# A minibinder for a Providencia fimbrial-type adhesion domain

Target, a fimbrial-type adhesion domain-containing protein from Providencia: MIIFFSGFCFAETYSLTIKVDVIESTCDIYGNDGPGNPIEVSFGEMNLNGFTSERYTRDIHYAIDCGGNTSSNPNLKLKFESDISDFDATLVKTSNPKLGLKIQADNKLLSPNEYRNFTYSNKPLLSVSPVLDEGKKIEFGAFTAIGRLKVEYQ

Starting minibinder: SELERRLREVKRKIRELVREDAEEDPDSPLILVNVYPDPESGEATLEEELEMYEELYEHVRDFIRRSRRERERRRRARAAGILPDLQ

Structure prediction before any mutation:
Amino acid sequence: MIIFFSGFCFAETYSLTIKVDVIESTCDIYGNDGPGNPIEVSFGEMNLNGFTSERYTRDIHYAIDCGGNTSSNPNLKLKFESDISDFDATLVKTSNPKLGLKIQADNKLLSPNEYRNFTYSNKPLLSVSPVLDEGKKIEFGAFTAIGRLKVEYQ
Amino acid sequence: SELERRLREVKRKIRELVREDAEEDPDSPLILVNVYPDPESGEATLEEELEMYEELYEHVRDFIRRSRRERERRRRARAAGILPDLQ
């Protein structure tokens, strides 16, 4: 009448996995469509006659929400993660190899994959501008690019 | 036309990848940038536009795959640090 236990009990290895989340303080970043949506920037139709980067500069509209610990005005850093253009390492890669994107934070160059320090109360103004490879003929056509905006505590 | 259909399909695939990524990592949004050719210039054909978007699809897919691998590496590193302490 003994339970099956006596024959097979010793086959088991007991593991206790305790998940301890390292508290990584992260902030949510989102655009006008809210959290969980991509941020889209469009230059519209771009006319290469009389082209200047300033004509096609666009703000990247974003908000940062670090939750309940903002009264201390925490020190933060941001970066724009992307592939690097073929002709200029300070520019974001696009589908057009002769065109890159210049990202600026508070009107200063923000190179791809490099951090910029700021405080929570002083969020940088981000902008994007197309930059043409000088001395090369431009291949016309639609172009697109992709990157990722990250914010972390310093 | 058939080229227009294929162009719409590749653009849809890119949007699907981006939305899936945003669901997996809502804290770090993707930034999508686009420009349309100037119709008055007449310089891009539909074939050229399609080729460009097909190349972009590969770049977006690879970019998102790299992001997924990096997130998985972080998860494994945390788990490995816990497992030795429990045995």
């Amino acid at each position: 009448m003994i339970i099956f236990f006596s024959g097979f009990c010793f086959a088991e290895t007991y593991s206790l996995t305790i998940k301890v989340d390292v508290i990584e303080s992260t902030c949510d970043i989102y655009g006008n469509d809210g959290p969980g949506n991509p941020i889209e920037v469009s230059f519209g139709e771009m006319n290469l006659n009389g082209f200047t980067s300033e004509r096609y500069t666009r703000d990247i509209h974003y908000a940062i929400d670090c939750g309940g610990n903002t009264s201390s005005n925490p020190n933060l850093k941001l970066k724009f993660e992307s592939d690097i253009s073929d002709f200029d390492a300070t520019l974001v890669k696009t589908s057009n190899p002769k065109l890159g994107l210049k990202i600026q934070a508070d009107n200063k160059l923000l190179s791809p994959n490099e951090y910029r320090n700021f405080t929570y109360s002083n969020k940088p103004l981000l902008s994007v501008s197309p930059v043409l490879d000088e001395g090369k003929k431009i291949e016309f056509g639609a172009f697109t690019a992709i990157g990722r905006l990250k914010v972390e505590y310093q | 036309s058939e080229l227009e259909r294929r162009l719409r399909e590749v653009k849809r695939k890119i949007r699907e990848l981006v939305r899936e990524d945003a669901e997996e990592d809502p804290d770090s949004p993707l930034i999508l940038v686009n420009v349309y050719p100037d119709p008055e210039s007449g310089e891009a054909t539909l074939e050229e536009e399609l080729e460009m978007y097909e190349e972009l699809y590969e770049h977006v897919r690879d970019f998102i795959r790299r992001s997924r691998r990096e997130r998985e590496r972080r998860r494994r590193a945390r788990a490995a640090g816990i497992l030795p302490d429990l045995q």

The binder lays a strand, Leu30 to Lys38's position at residue 38, between target segments Ile39 to Met46 and Phe143 to Leu149, pairing with both backbones. Two binder helices add flanking contacts. Below, target residues are always introduced as the target's; all others belong to the binder. Every structure and effect comes from computational prediction, not measurement.

## The strand and the second helix

Val35 rests against target Phe43, Met46 and Phe143, while Glu55 grazes target Ser95. What do Val35Gly and Glu55Leu do to complex formation?

It is predicted to be strongly favoured, and this mutant becomes the running best. Gly35 keeps only its backbone bond to target Phe143, Tyr36 gains one to target Met46, and Leu55 covers target Phe143 and Thr144. Glycine may let the strand settle while leucine adds nonpolar contact.

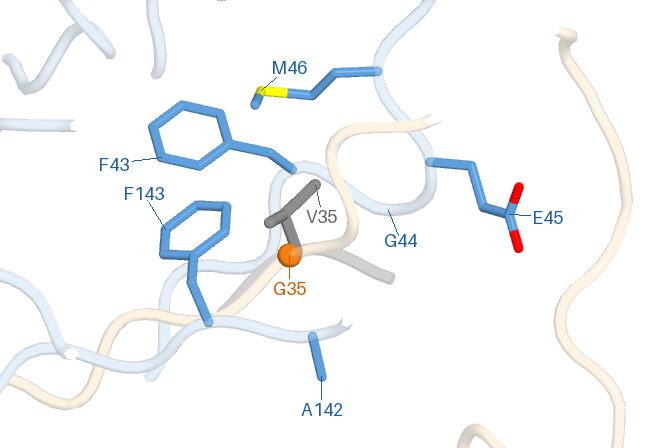
Val35Gly near target Phe43, Met46 and Phe143, with the old side chain gray, the new orange and target residues blue. Throughout, dashed lines are the polar contacts of just the one model drawn; the text goes by what most predictions agree on, which may be fewer bonds.

Gly35 pairs with target Phe143, and loop residue Gly42 brushes target Glu45. Is binding lost with Gly35Val and Gly42Tyr?

Yes, predicted binding declines sharply. Val35 meets target Met46 and Phe143, but Pro37 loses its packing against target Leu48 and Phe143. Valine may displace the strand's end, although Tyr42, still hardly in contact, could share the blame.

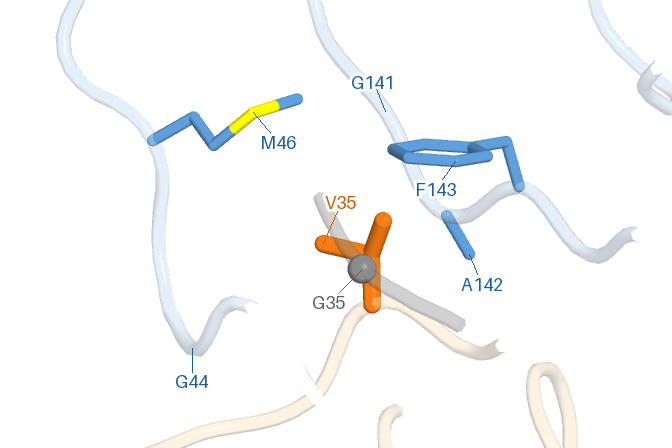
Gly35Val beside target Met46 and Phe143.

Leu32 lies against target Pro38, Glu40 and Ile146, and Ala44's backbone bonds to target Glu45. Would a mutant with Leu32Ala and Ala44Ser bind better or worse than the running best?

Neither; it is predicted to bind about the same. Ala32 retains only the backbone bonds, and Ser44 makes no lasting contact, suggesting that leucine's packing is dispensable.

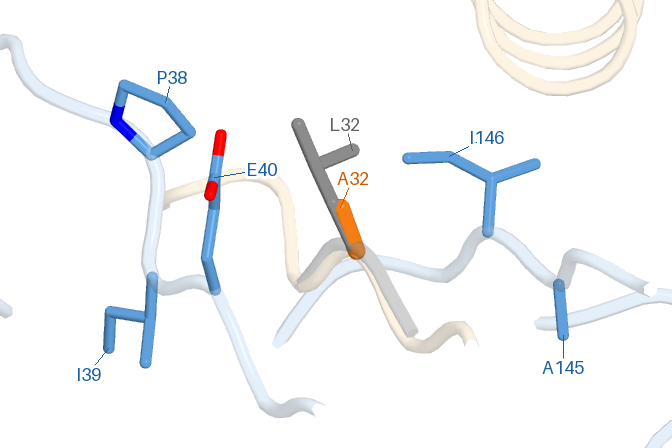
Leu32Ala beside target Pro38, Glu40 and Ile146.

On the second helix, Leu55 touches target Phe143 and Thr144, and Phe63 spans target Ile146 to Arg148. Do Leu55Val and Phe63Tyr make a better, worse or equivalent binder?

Equivalent, by prediction. Val55 keeps target Thr144 and Tyr63 keeps target Ile146, so this helix face seems to tolerate lighter packing.

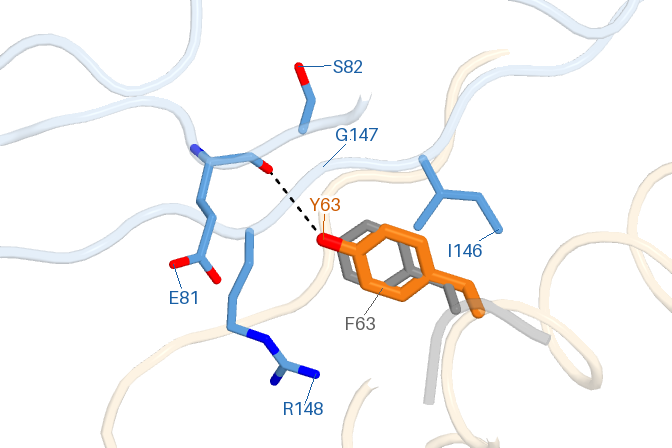
Phe63Tyr beside target Ile146, Gly147 and Arg148.

## The strand and its flanking loops

Ser28 contacts target Arg148 and Lys150, and helix residue Met52 covers target Ala142. How do Ser28Gln and Met52Gln affect complex formation?

It is predicted to be strongly disfavoured. Gln28 preserves serine's contacts, but Gln52 scarcely reaches target Ala142, and Phe63 and Ser67 let go of target Arg148. Lost nonpolar packing at 52 or crowding at 28 could be responsible.

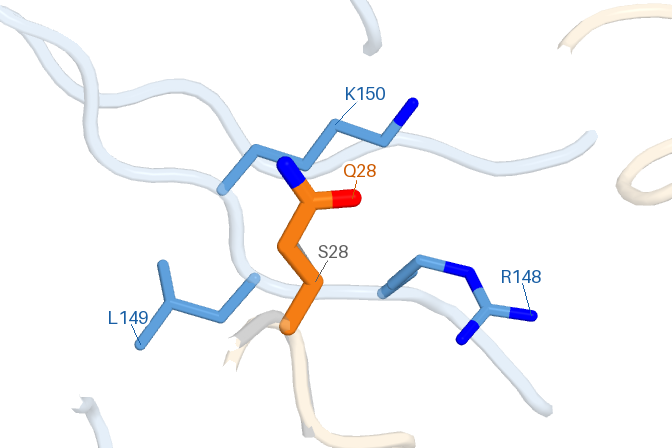
Ser28Gln beside target Arg148, Leu149 and Lys150.

Val18, on the first helix, touches target Pro38, while Asp38 ends the strand near target Glu45. Is binding lost with Val18Ala and Asp38Lys?

No, predicted binding improves, making this the running best. Ala18 still touches target Pro38, Arg19 gains a hydrogen bond to target Asn37, and Lys38 lies along target Glu45. Relief of repulsion between two acids may contribute, though neither replacement is tested alone.

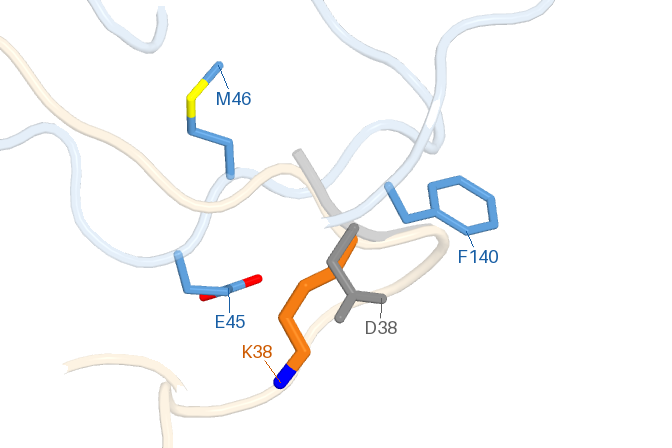
Asp38Lys beside target Glu45, Met46 and Phe140.

Asn34 hydrogen-bonds to target Ser42, and Leu56 leans on target Thr144. Would a mutant with Asn34Phe and Leu56Ile bind better or worse than the running best?

Worse, according to the prediction. Phe34 spreads over target Glu40, Ser42 and Thr144 without that hydrogen bond, while Ile56 keeps leucine's contact. An aromatic ring may suit this polar patch poorly.

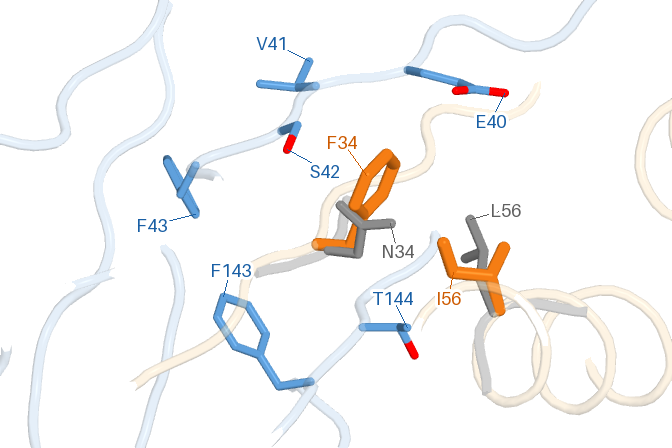
Asn34Phe and Leu56Ile near target Glu40, Ser42 and Thr144.

Loop residue Asp27 bonds to target Thr26 near target Asp28; Leu32 touches target Pro38, Glu40 and Ile146. Is the binder better, worse or equivalent with Asp27Asn and Leu32Phe?

It is predicted to be worse. Asn27 keeps the bond and removes a like-charge pairing, and Phe32 keeps leucine's partners, but Arg19 loses target Asn37. The larger ring may nudge the first helix.

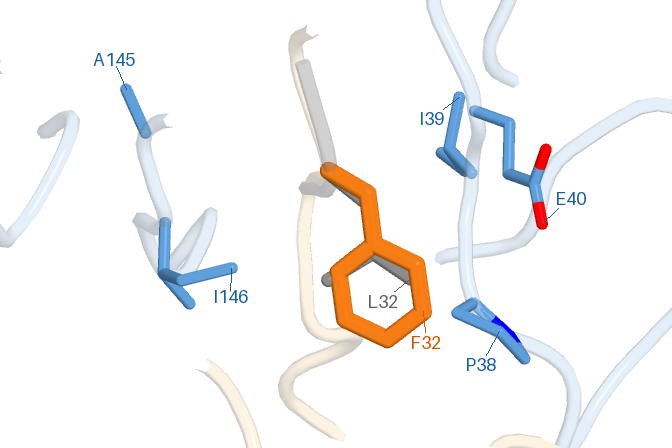
Leu32Phe beside target Pro38, Glu40 and Ile146.

## The helices alongside the strand

Ala18 sits on target Pro38, and Asn34 bonds to target Ser42. What happens to complex formation with Ala18Val and Asn34Lys?

It is predicted to be essentially unaffected. Both contacts survive, so lysine seems an adequate polar substitute. Arg19 again loses target Asn37, suggesting that this bond alone matters little.

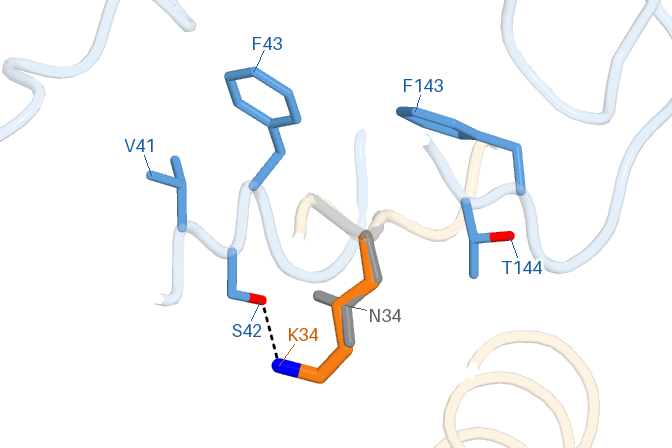
Asn34Lys beside target Ser42 and Thr144.

Ala18 and Arg19 meet target Pro38 and Asn37, respectively. Is binding lost with Ala18Leu and Arg19Phe?

Yes, modelled binding declines. Leu18 still reaches target Pro38, Phe19 finds no stable partner, and Glu51 and Leu55 slip off target Ala142. Bulkier nonpolar residues here may shift how the helices sit.

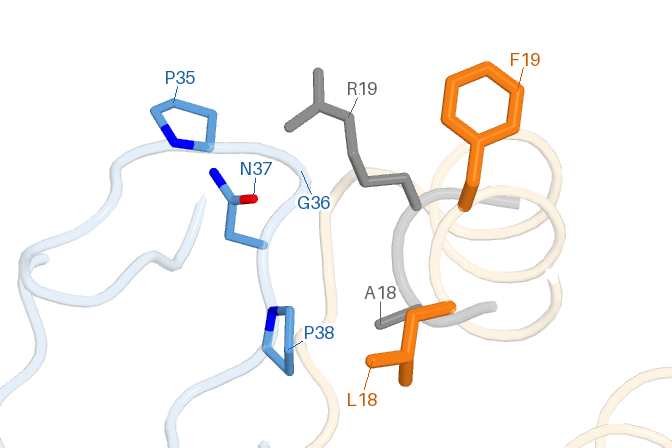
Ala18Leu and Arg19Phe near target Gly36, Asn37 and Pro38.

Leu32 contacts target Pro38, Glu40 and Ile146; His59 bonds to target Thr144 and touches target Ala145 and Ile146. Do Leu32Ile and His59Ile give a better, worse or equivalent binder?

A worse one, as computed. Ile32 loses target Glu40, and Ile59 retains only target Ile146. Since alanine is tolerated at 32, histidine's lost contacts or isoleucine's branched shape are likelier causes than reduced packing at 32.

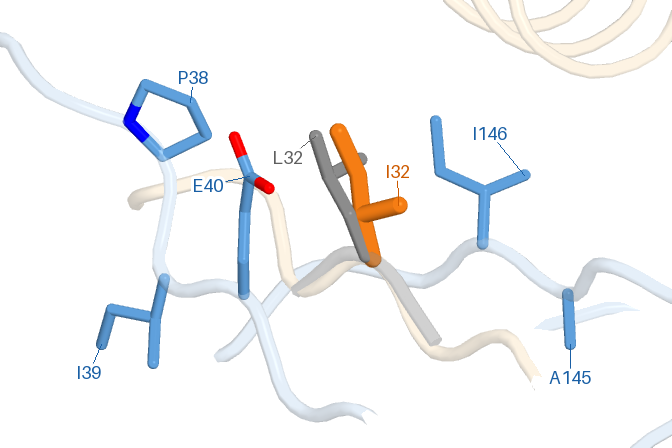
Leu32Ile beside target Pro38, Glu40 and Ile146.

Tyr36 covers target Gly141 and Ala142, and Lys38 touches target Glu45. Would a mutant with Tyr36Leu and Lys38Asp bind better or worse than the running best?

Neither; expected binding is about the same. Leu36 keeps its backbone bonds and target Ala142, while Asp38 keeps only a backbone bond to target Met46. This cautions against crediting the earlier gain to lysine's charge alone.

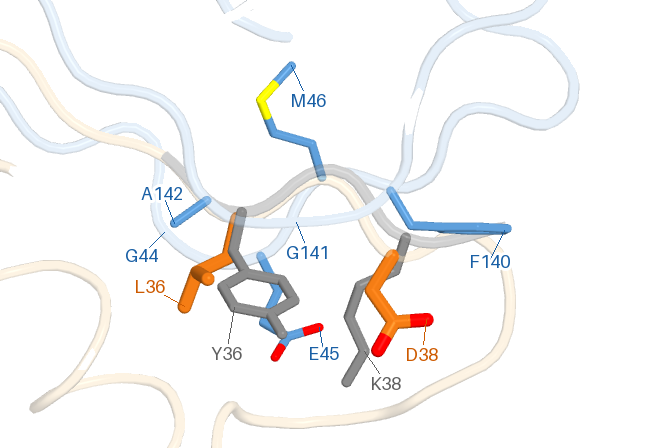
Tyr36Leu and Lys38Asp near target Glu45, Met46 and Ala142.

Leu30 opens the strand against target Arg148, and helix residue Tyr53 skims target Glu40 and Ser42. How does complex formation respond to Leu30Val and Tyr53Phe?

It is predicted to be strongly disfavoured. Val30 adds contacts with target Pro38 and Ile146, Phe53 has no persistent contact, and Pro29 loses its packing against target Leu149. These changes do not readily explain so large a drop.

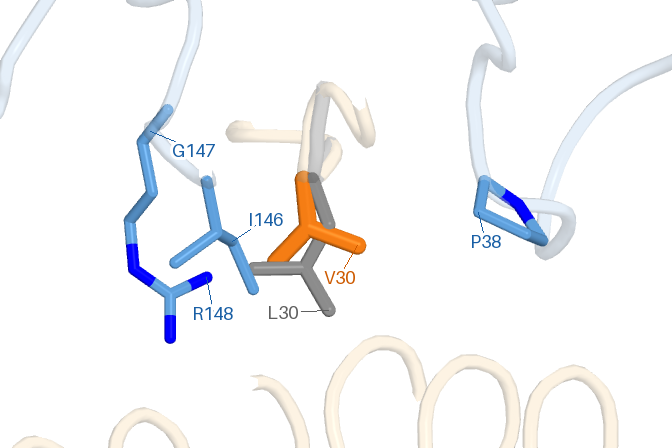
Leu30Val beside target Pro38, Ile146 and Arg148.

Arg15 forms salt bridges with target Asp33 and Glu40, and Ala18 touches target Pro38. Is binding lost with Arg15Pro and Ala18Leu?

Yes, predicted binding falls steeply. Leu18 keeps its contact, but Pro15 forms neither bridge. Proline probably also distorts the first helix, although leucine's share cannot be separated.

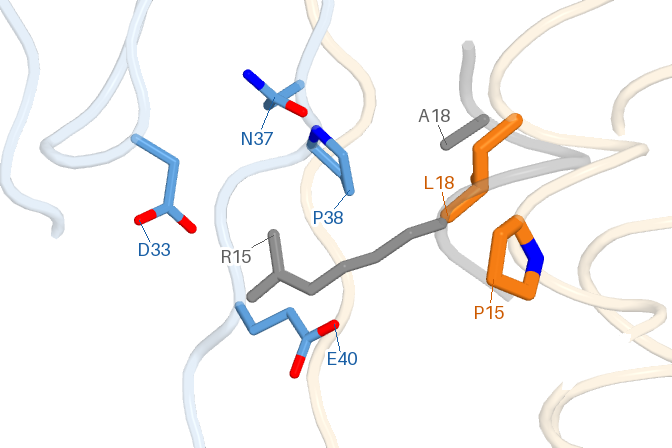
Arg15Pro and Ala18Leu near target Asp33, Pro38 and Glu40.

Leu32 rests on target Pro38, Glu40 and Ile146, and Tyr36 on target Gly141 and Ala142. Would a mutant with Leu32Arg and Tyr36Asn bind better or worse than the running best?

Far worse, by prediction. Yet Arg32 gains a salt bridge to target Glu40, and Asn36 hydrogen-bonds to target Glu45 and Ala142. Stripping water from these polar groups may cost more than the new bonds repay.

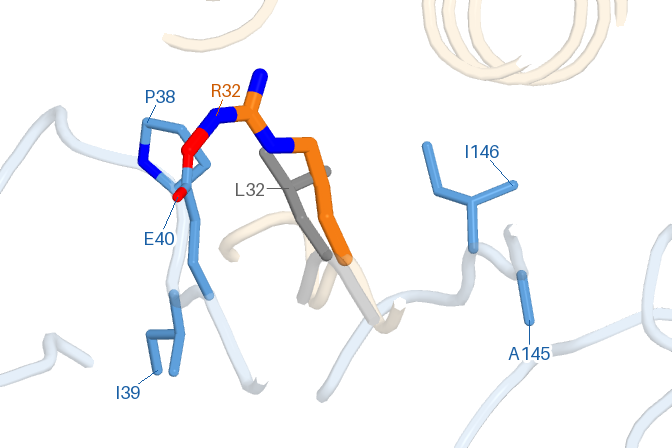
Leu32Arg beside target Pro38, Glu40 and Ile146.

## The whole interface

The best design carries Val18Ala, Val35Gly, Asp38Lys and Glu55Leu, and is predicted to bind far better than the start.

Its sequence: SELERRLREVKRKIRELAREDAEEDPDSPLILVNGYPKPESGEATLEEELEMYELLYEHVRDFIRRSRRERERRRRARAAGILPDLQ

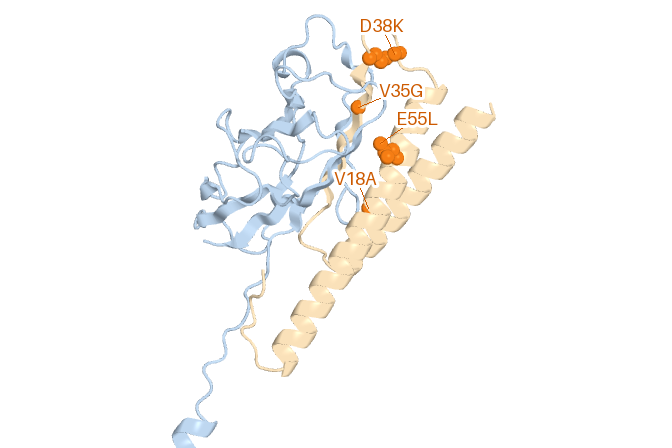
The final complex, with the target pale blue, the binder pale orange and side chains that differ from the start as orange spheres.

The predictions favour a strand paired along both edges, with nonpolar Ile31, Val33 and Pro37 against the target's hydrophobic residues, though these three are never varied. They favour glycine at 35 together with leucine or valine at 55. Position 34 appears to suit a hydrogen-bonding side chain, 32 leucine or alanine, 36 tyrosine or leucine, and 18 something small.

Around the strand, the favoured designs keep Arg15 facing target acids, Ser28 and Leu30 beside target Arg148, Met52 on target Ala142, and His59 bonded to target Thr144. Because replacements come in pairs, the warnings are inferences: the predictions argue against valine at 35 or 30, proline in the first helix, an aromatic ring at 34, and phenylalanine, isoleucine or arginine at 32.